# Mutating a nanobody against a CHRD domain-containing protein

The target is a CHRD domain-containing protein from Alteromonadaceae: MRKHYLLLLSALLTTPLVINQAMAHGNTEPVHGGVVKIVGEYSFEMKAQGKEVSVWVFYDGEPLNASDLQLRLKVKGKGRKEVVTIPAREANEFTGPLDLAGIEQVLAMLTLEDGVSKIVGKYKL

The starting nanobody, numbered sequentially along its chain: QVQLQESGGGLVQAGGSLRLSCAASGSTVSGKVVTWYRQAPGKQREWVATMDTEGDTIYASSVEGRFTLSRDNAKNTVYLQMNSLKPEDTAVYYCNLLVGKTFYWGQGTQVTVSS

The predicted pose of the binder on its target:
């Protein structure tokens, strides 16, 4: 009993530290409870709430300035195929009306400050 | 250093086909984000197609169904097969590779589609 308990405590102590370091370092953990997609050093976090969609954009885990960028979402599924520009909000947030009911795929297209370069992430819903 | 060499451009009649190649050195194309862009005279550079790190392909609406992006890891080369070409496809085509934090660009290859 005592030997097994001490081994379990040692493993638990090392396991939380590894998990915390990975979570603190990695861009895969959502900050806003959404779904993260990583494209090189860029990442998207997308969350749908009702008939609105929010997307937060990051570079190397740091928020970008959405007002310098443009976000378009191309959605496809169940007879729907449309492209919607999502307005920039505060900080790295884009939020706007978009109902994802019945949507099977979302293509997030971020246009960078040069007005040309795209960072493209794909969500399968 | 990472270098990209595009090839396969040229003059073709409308309805024709071309295959563009992007040969990489200094990095593998496997597991990388590879993107094709194009720029027509007097227009901004536009996105054409992307292959993500998982090998999924995504196309601009203007080329979907006509263009196919593929990768040959043994040759360290990415291809853009362009079918049913239109005069509107006339542009310089650029290959782009994301390696770590850096986007690498080729010098481009001219595609001219005559009516």
């Amino acid at each position: 009993m005592r030997k097994h308990y001490l081994l379990l405590l040692s493993a638990l102590l090392t396991t939380p530290l590894v998990i915390n370091q990975a979570m603190a370092h990695g861009n895969t953990e959502p900050v806003h409870g959404g779904v993260v997609k990583i494209v090189g050093e860029y990442s998207f976090e997308m969350k749908a709430q009702g008939k609105e969609v929010s997307v937060w954009v990051f570079y190397d885990g740091e928020p970008l300035n959405a007002s310098d960028l443009q976000l378009r979402l191309k959605v496809k599924g169940k007879g729907r195929k449309e492209v919607v520009t999502i307005p920039a909000r505060e900080a790295n947030e884009f939020t706007g009306p978009l109902d994802l009911a019945g949507i099977e795929q979302v293509l997030a297209m971020l246009t960078l400050e040069d007005g040309v370069s795209k960072i493209v992430g794909k969500y399968k819903l | 250093q990472v270098q990209l060499q595009e090839s396969g451009g040229g003059l073709v009649q409308a309805g024709g086909s071309l295959r563009l190649s992007c040969a990489a050195s200094g990095s593998t194309v496997s597991g990388k984000v590879v993107t094709w862009y194009r720029q027509a005279p007097g227009k901004q550079r536009e996105w054409v197609a992307t292959m993500d790190t998982e090998g999924d392909t995504i196309y601009a609406s203007s080329v979907e169904g006509r263009f196919t992006l593929s990768r040959d890891n043994a040759k360290n080369t990415v291809y853009l097969q362009m079918n049913s070409l239109k005069p509107e496809d006339t542009a310089v085509y650029y290959c782009n590779l994301l390696v770590g934090k850096t986007f690498y660009w080729g010098q481009g290859t001219q595609v001219t589609v005559s009516s």

Every structure and binding effect described here is inferred by computation, not observed.

## F103I

Would you expect F103I to destabilise the complex of the starting nanobody and its target?

Yes, the complex is likely destabilised. The binder's F103, in CDR3, packs against I119 on a target strand. Isoleucine is also hydrophobic but lacks the broad ring, which may matter in this setting. The variant cannot be placed reliably on the target, so the starting nanobody remains the working design.

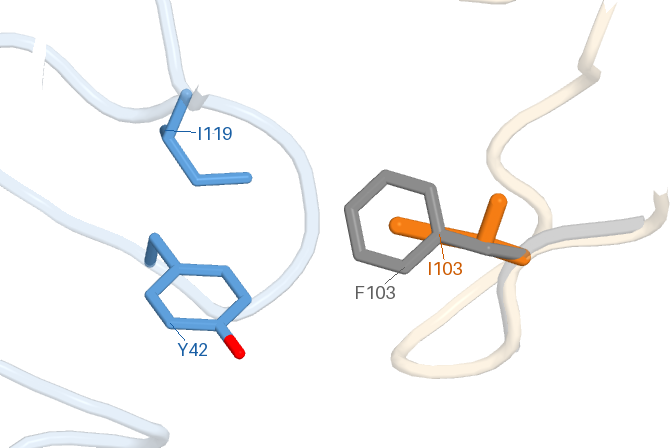
F103I laid onto the earlier pose near target Y42 and I119, with the old side chain gray, the new one orange and target residues blue. The close-ups each come from a single predicted structure, whose polar contacts are dashed; the text goes by what most predictions agree on, which may be fewer bonds.

## I58F+Y59F+F103L

Would I58F+Y59F+F103L help or hurt the interaction with the target?

It is predicted to hurt badly. In the binder's CDR2, I58 rests on target L107, V120 and K122, while Y59 grazes target K74. The variant enlarges the first, removes the hydroxyl from the second and takes away the F103 ring. No dependable pose emerges, and this variant alone cannot show which mutation is responsible.

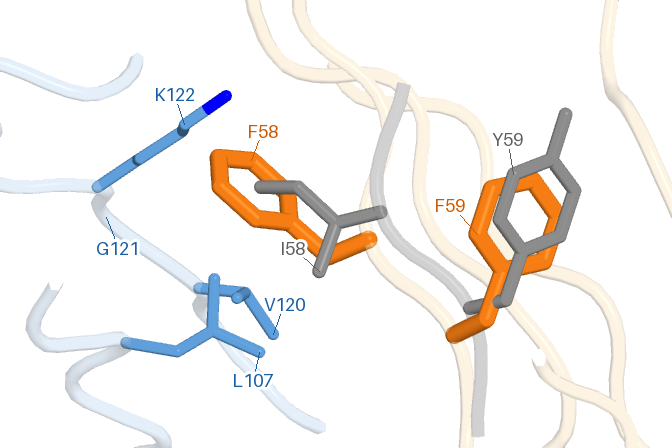
I58F and Y59F with target L107, V120, G121 and K122.

## G100V

Does G100V leave binding unchanged?

No, predicted binding goes down. The binder's G100, in CDR3, brushes the target loop residues G40 and E41, and valine brushes only E41. So small a difference explains little. Glycine may allow a backbone shape that branched valine resists, and the working design keeps it.

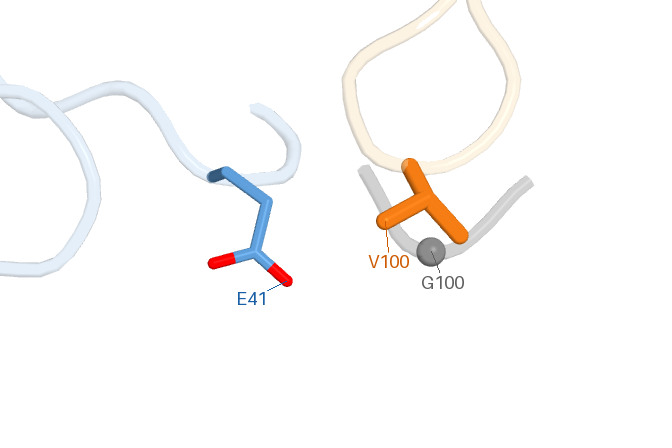
G100V beside target E41.

## F103L

Can you tell me whether binding gets worse or better with F103L alone?

Much worse, most likely. With leucine replacing the ring that lies against target I119, the binder has no trustworthy pose. This mutation could account for the earlier triple's decline, although that does not clear its companions. In the starting nanobody, neither aliphatic side chain seems to substitute for phenylalanine.

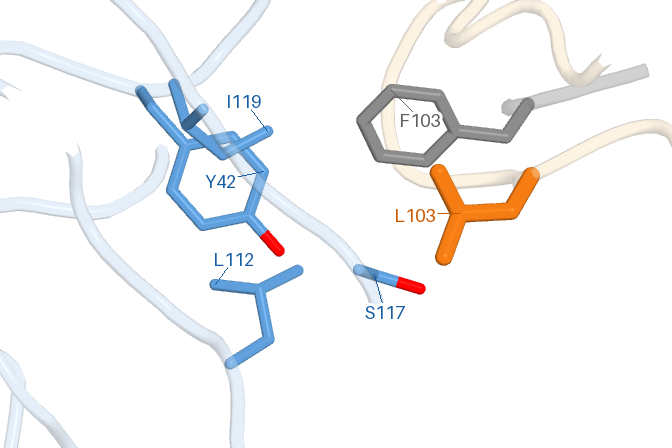
F103L with target Y42, L112, S117 and I119.

## D56K+L98A+G100Y

Is the D56K+L98A+G100Y variant a stronger binder than the working design?

No, it is predicted to be far weaker. The binder's D56, in CDR2, forms a salt bridge with target K124, and lysine would put like charges together. In CDR3, L98A shortens a residue with no persistent target contact, while G100Y adds bulk near target G40 and E41. Any of these could contribute, and the modelled placement is too uncertain to say more.

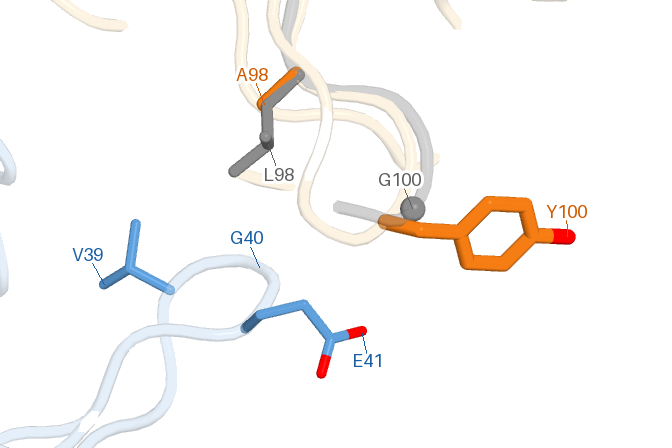
G100Y and L98A laid onto the earlier pose near target V39, G40 and E41.

## D56G+G100N+F103Y

Would you expect D56G+G100N+F103Y to destabilise the complex?

Yes, it is likely destabilised, and severely. The binder gives up the carboxylate that pairs with target K124, gains a polar side chain at position 100 and adds a hydroxyl to the ring beside target I119. The pose becomes unreliable. Because the mutations come together, tyrosine at 103 cannot be judged separately.

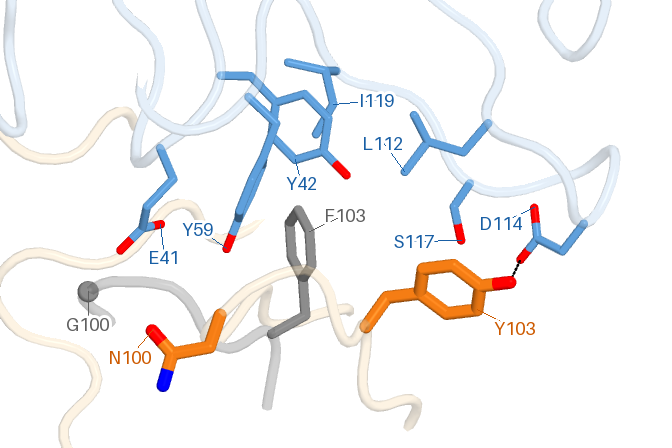
F103Y and G100N with target residues including E41, Y42, Y59 and I119.

## V33P+L98I+G100V

Would V33P+L98I+G100V help or hurt the interaction?

Hurt, according to the prediction. The binder's V33, in CDR1, makes a hydrophobic contact with target V39. Proline would constrain the backbone there, while the other mutations add branching close to the CDR3 backbone. No clear pose results. G100V is already unfavorable alone, so the effects of V33P and L98I remain unknown.

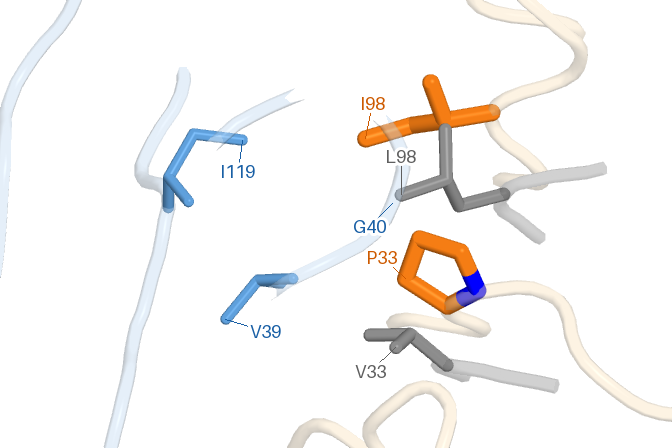
V33P and L98I with target V39, G40 and I119.

## K101R

Does K101R leave binding unchanged?

Yes, predicted binding is about the same. The binder's K101, in CDR3, lies against target E41, whereas arginine lies against target Y59. Both side chains are long and positively charged, and one contact appears to be traded for another of similar value. The working design retains lysine.

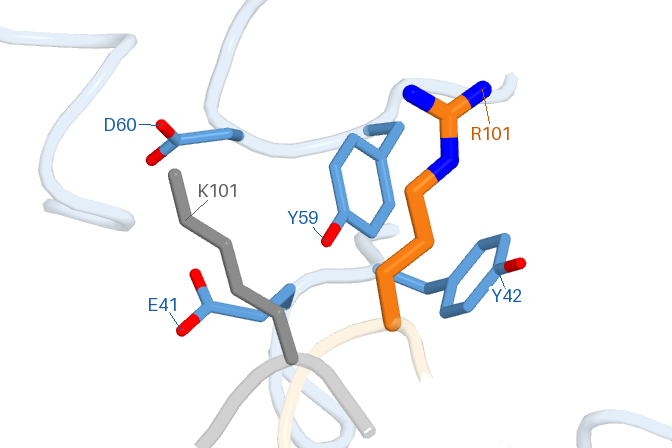
K101R with target E41, Y42, Y59 and D60.

## V29F

Does binding get worse or better with the V29F variant?

Better, most likely. Neither valine nor phenylalanine at this CDR1 position touches the target consistently, so direct contacts do not explain the gain. The larger side chain might influence how the binder's loop sits. V29F enters the working design.

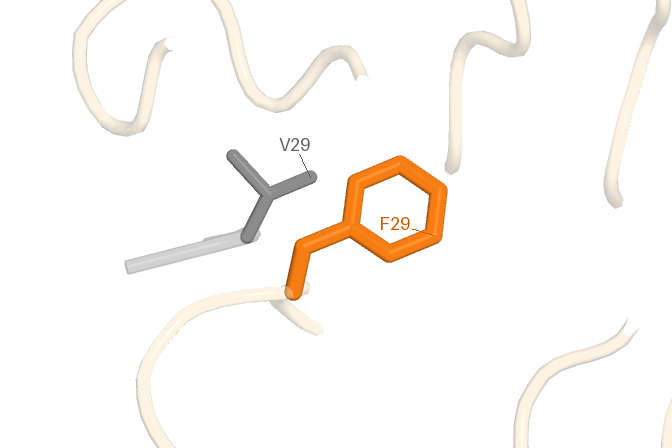
V29F, with no target residue close enough to be drawn.

## I58F

Is the I58F variant a stronger binder than the working design, which now carries V29F?

No, it is predicted to be weaker. Phenylalanine meets the same target residues as isoleucine does: L107, V120 and K122. The contacts therefore offer no clear reason, though a bulky, rigid ring may fit less comfortably against these strands. I58 stays in the working design.

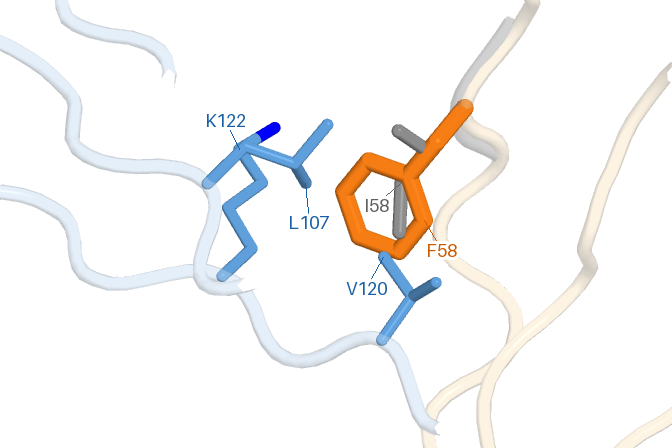
I58F against target L107, V120 and K122.

## D56E

Would you expect D56E to destabilise the complex?

No, the complex is likely stabilised. In the V29F working design, the binder's D56 no longer has a lasting target contact. Glutamate carries the same charge farther out and forms a salt bridge with target K122, so the added reach plausibly helps. Elsewhere, binder E64 gains a salt bridge with target K76, while binder D52 loses its pairing with target K37. The working design becomes V29F+D56E.

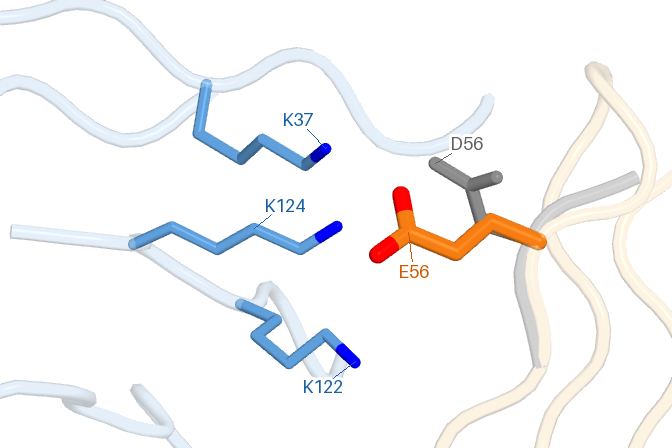
D56E, with the old binder laid onto the new pose, near target K37, K122 and K124.

## L98V

Would L98V help or hurt the interaction?

It is expected to hurt a great deal. In the current working design, the binder's L98 packs against target Y42. The shorter valine contacts target I119 instead, and the salt bridge between binder E64 and target K76 disappears. Leucine's length may be needed to reach the tyrosine and keep the binder seated, so it is retained.

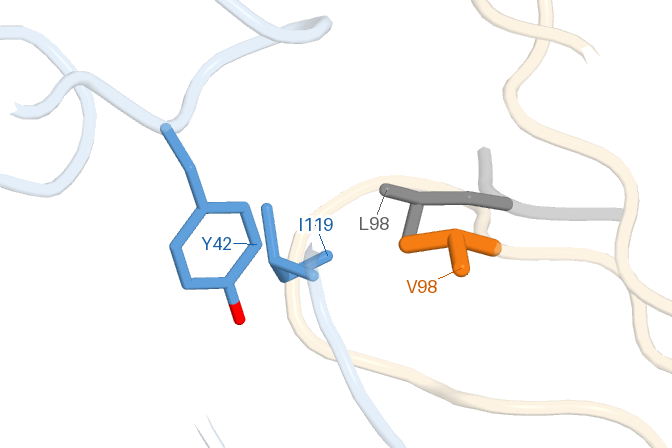
L98V with target Y42 and I119.

## G100V with V29F+D56E

Does G100V leave binding unchanged in this working design?

No, predicted binding drops sharply. The binder's G100 lightly touches target E41, Y42 and Y59. Valine makes a backbone hydrogen bond to that tyrosine, but binder E56 loses its salt bridge with target K122. A local gain apparently comes at a cost elsewhere. Both tests of this mutation alone suggest that glycine suits the loop better.

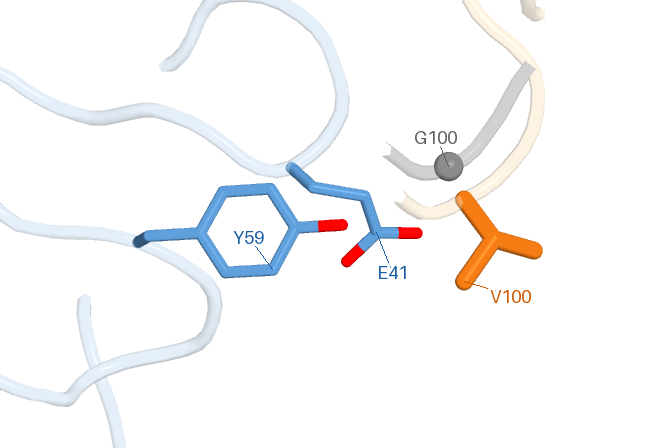
G100V with target E41 and Y59.

## E56D+I58L+F103I

Can you tell me whether binding gets worse or better with E56D+I58L+F103I?

Far worse, most likely. The variant shortens the acid that reaches target K122 and reshapes the side chain resting on target L107, V120, G121 and K122. It also removes the F103 ring, which now contacts target L112, S117 and I119. Its position on the target is unresolved. Earlier single mutations cast suspicion on E56D and F103I, but their shares here are unknown.

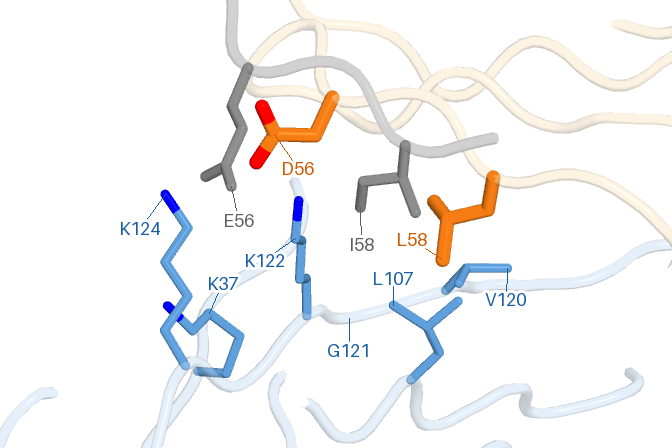
I58L and E56D with target residues including L107, V120, K122 and K124.

## V33Y+G100D+F103N

Is the V33Y+G100D+F103N variant a stronger binder than the working design?

No, it is computed to be much weaker. Tyrosine could crowd target V39, aspartate brings a negative charge near target E41, and asparagine puts a polar group by target L112 and I119. These are only possible causes, since the mutations arrive together and yield no credible pose. The working design remains V29F+D56E.

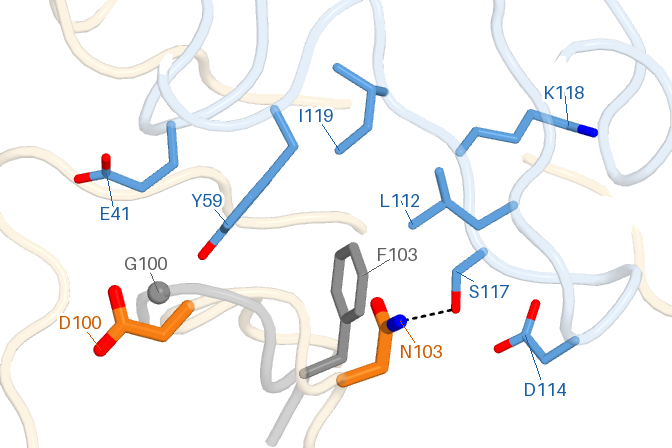
F103N and G100D with target residues including E41, Y59, L112 and I119.

## T53N+I58S+F103L

Would you expect T53N+I58S+F103L to destabilise the complex?

No, the complex is likely stabilised. In the binder's CDR2, T53 only grazes target G40, whereas N53 hydrogen bonds to its backbone. S58 keeps the contact with target L107 but gives up V120, G121 and K122. L103 leaves target I119 and only skims L112, D114 and S117.

Polar contacts also appear elsewhere. Binder E56 adds a salt bridge with target K124, and binder T57 and Y59 make backbone hydrogen bonds to target K122 and K74, respectively. A smaller residue at 58 may let CDR2 settle closer, but no mutation can take individual credit. F103L, so damaging in the starting nanobody, is at least tolerated in this company. All three mutations join the working design.

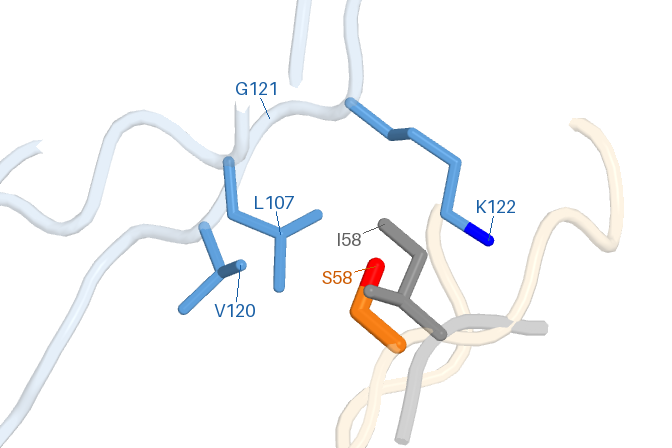
I58S with target L107, V120, G121 and K122.

## T50V+N53S+K101L

Would T50V+N53S+K101L help or hurt the interaction?

It is predicted to hurt severely. The binder's T50, in CDR2, sits against target V120, and valine removes its hydroxyl. Serine may be too short to keep N53's bond to target G40. Leucine removes the charge of K101, which now packs against target Y59 and makes a backbone hydrogen bond to it. The variant has no convincing pose, the causes cannot be separated, and none of its mutations is kept.

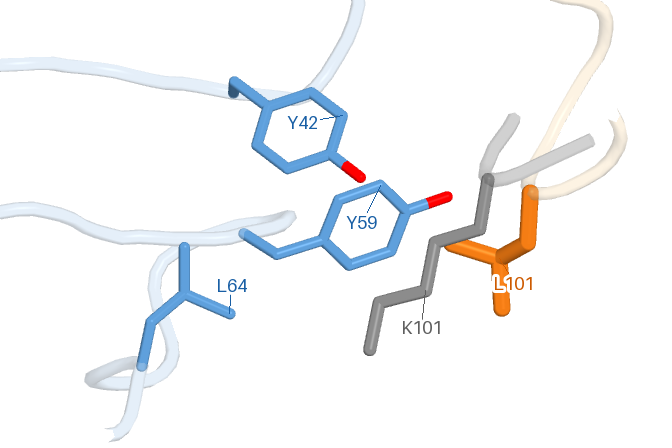
K101L laid onto the earlier pose near target Y42, Y59 and L64.

## What does this target want from a binder?

The best design overall is V29F+T53N+D56E+I58S+F103L. It is predicted to bind far better than the starting nanobody, and its interface is modelled with confidence.

Its sequence is: QVQLQESGGGLVQAGGSLRLSCAASGSTFSGKVVTWYRQAPGKQREWVATMDNEGETSYASSVEGRFTLSRDNAKNTVYLQMNSLKPEDTAVYYCNLLVGKTLYWGQGTQVTVSS

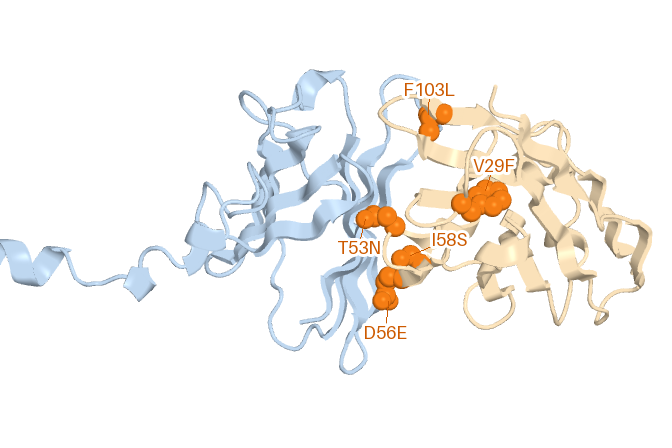
The final complex, with the target pale blue, the binder pale orange and side chains that differ from the start as orange spheres.

The predictions favor acidic side chains facing the lysines on the target's strands. Binder D52 and E54 pair with target K37, E56 with K122 and K124, and E64 with K74 and K76. At position 56, glutamate is preferred to the shorter aspartate.

Hydrophobic contacts accompany these charges. Binder W47 covers target M109, K118 and V120, while V33 meets V39, T50 meets V120 and R45 lies against V116. Position 98 favors leucine over valine for reaching target Y42. At 101, lysine contacts target Y59, and arginine does about as well in the starting nanobody.

Hydrogen bonds complete the modelled interface. Binder Y37 and N53 bond to the target backbone at K118 and G40, respectively. Binder T57 bonds to target K122, and binder Y59 and S61 to target K74.

The predictions also favor phenylalanine at 29, for reasons the contacts leave unclear. They argue against valine at 98 or 100 and phenylalanine at 58. Position 103 depends on context: replacing its ring alone lowers predicted binding in the starting nanobody, yet the best design carries leucine there. N53, S58 and L103 are supported only as a set.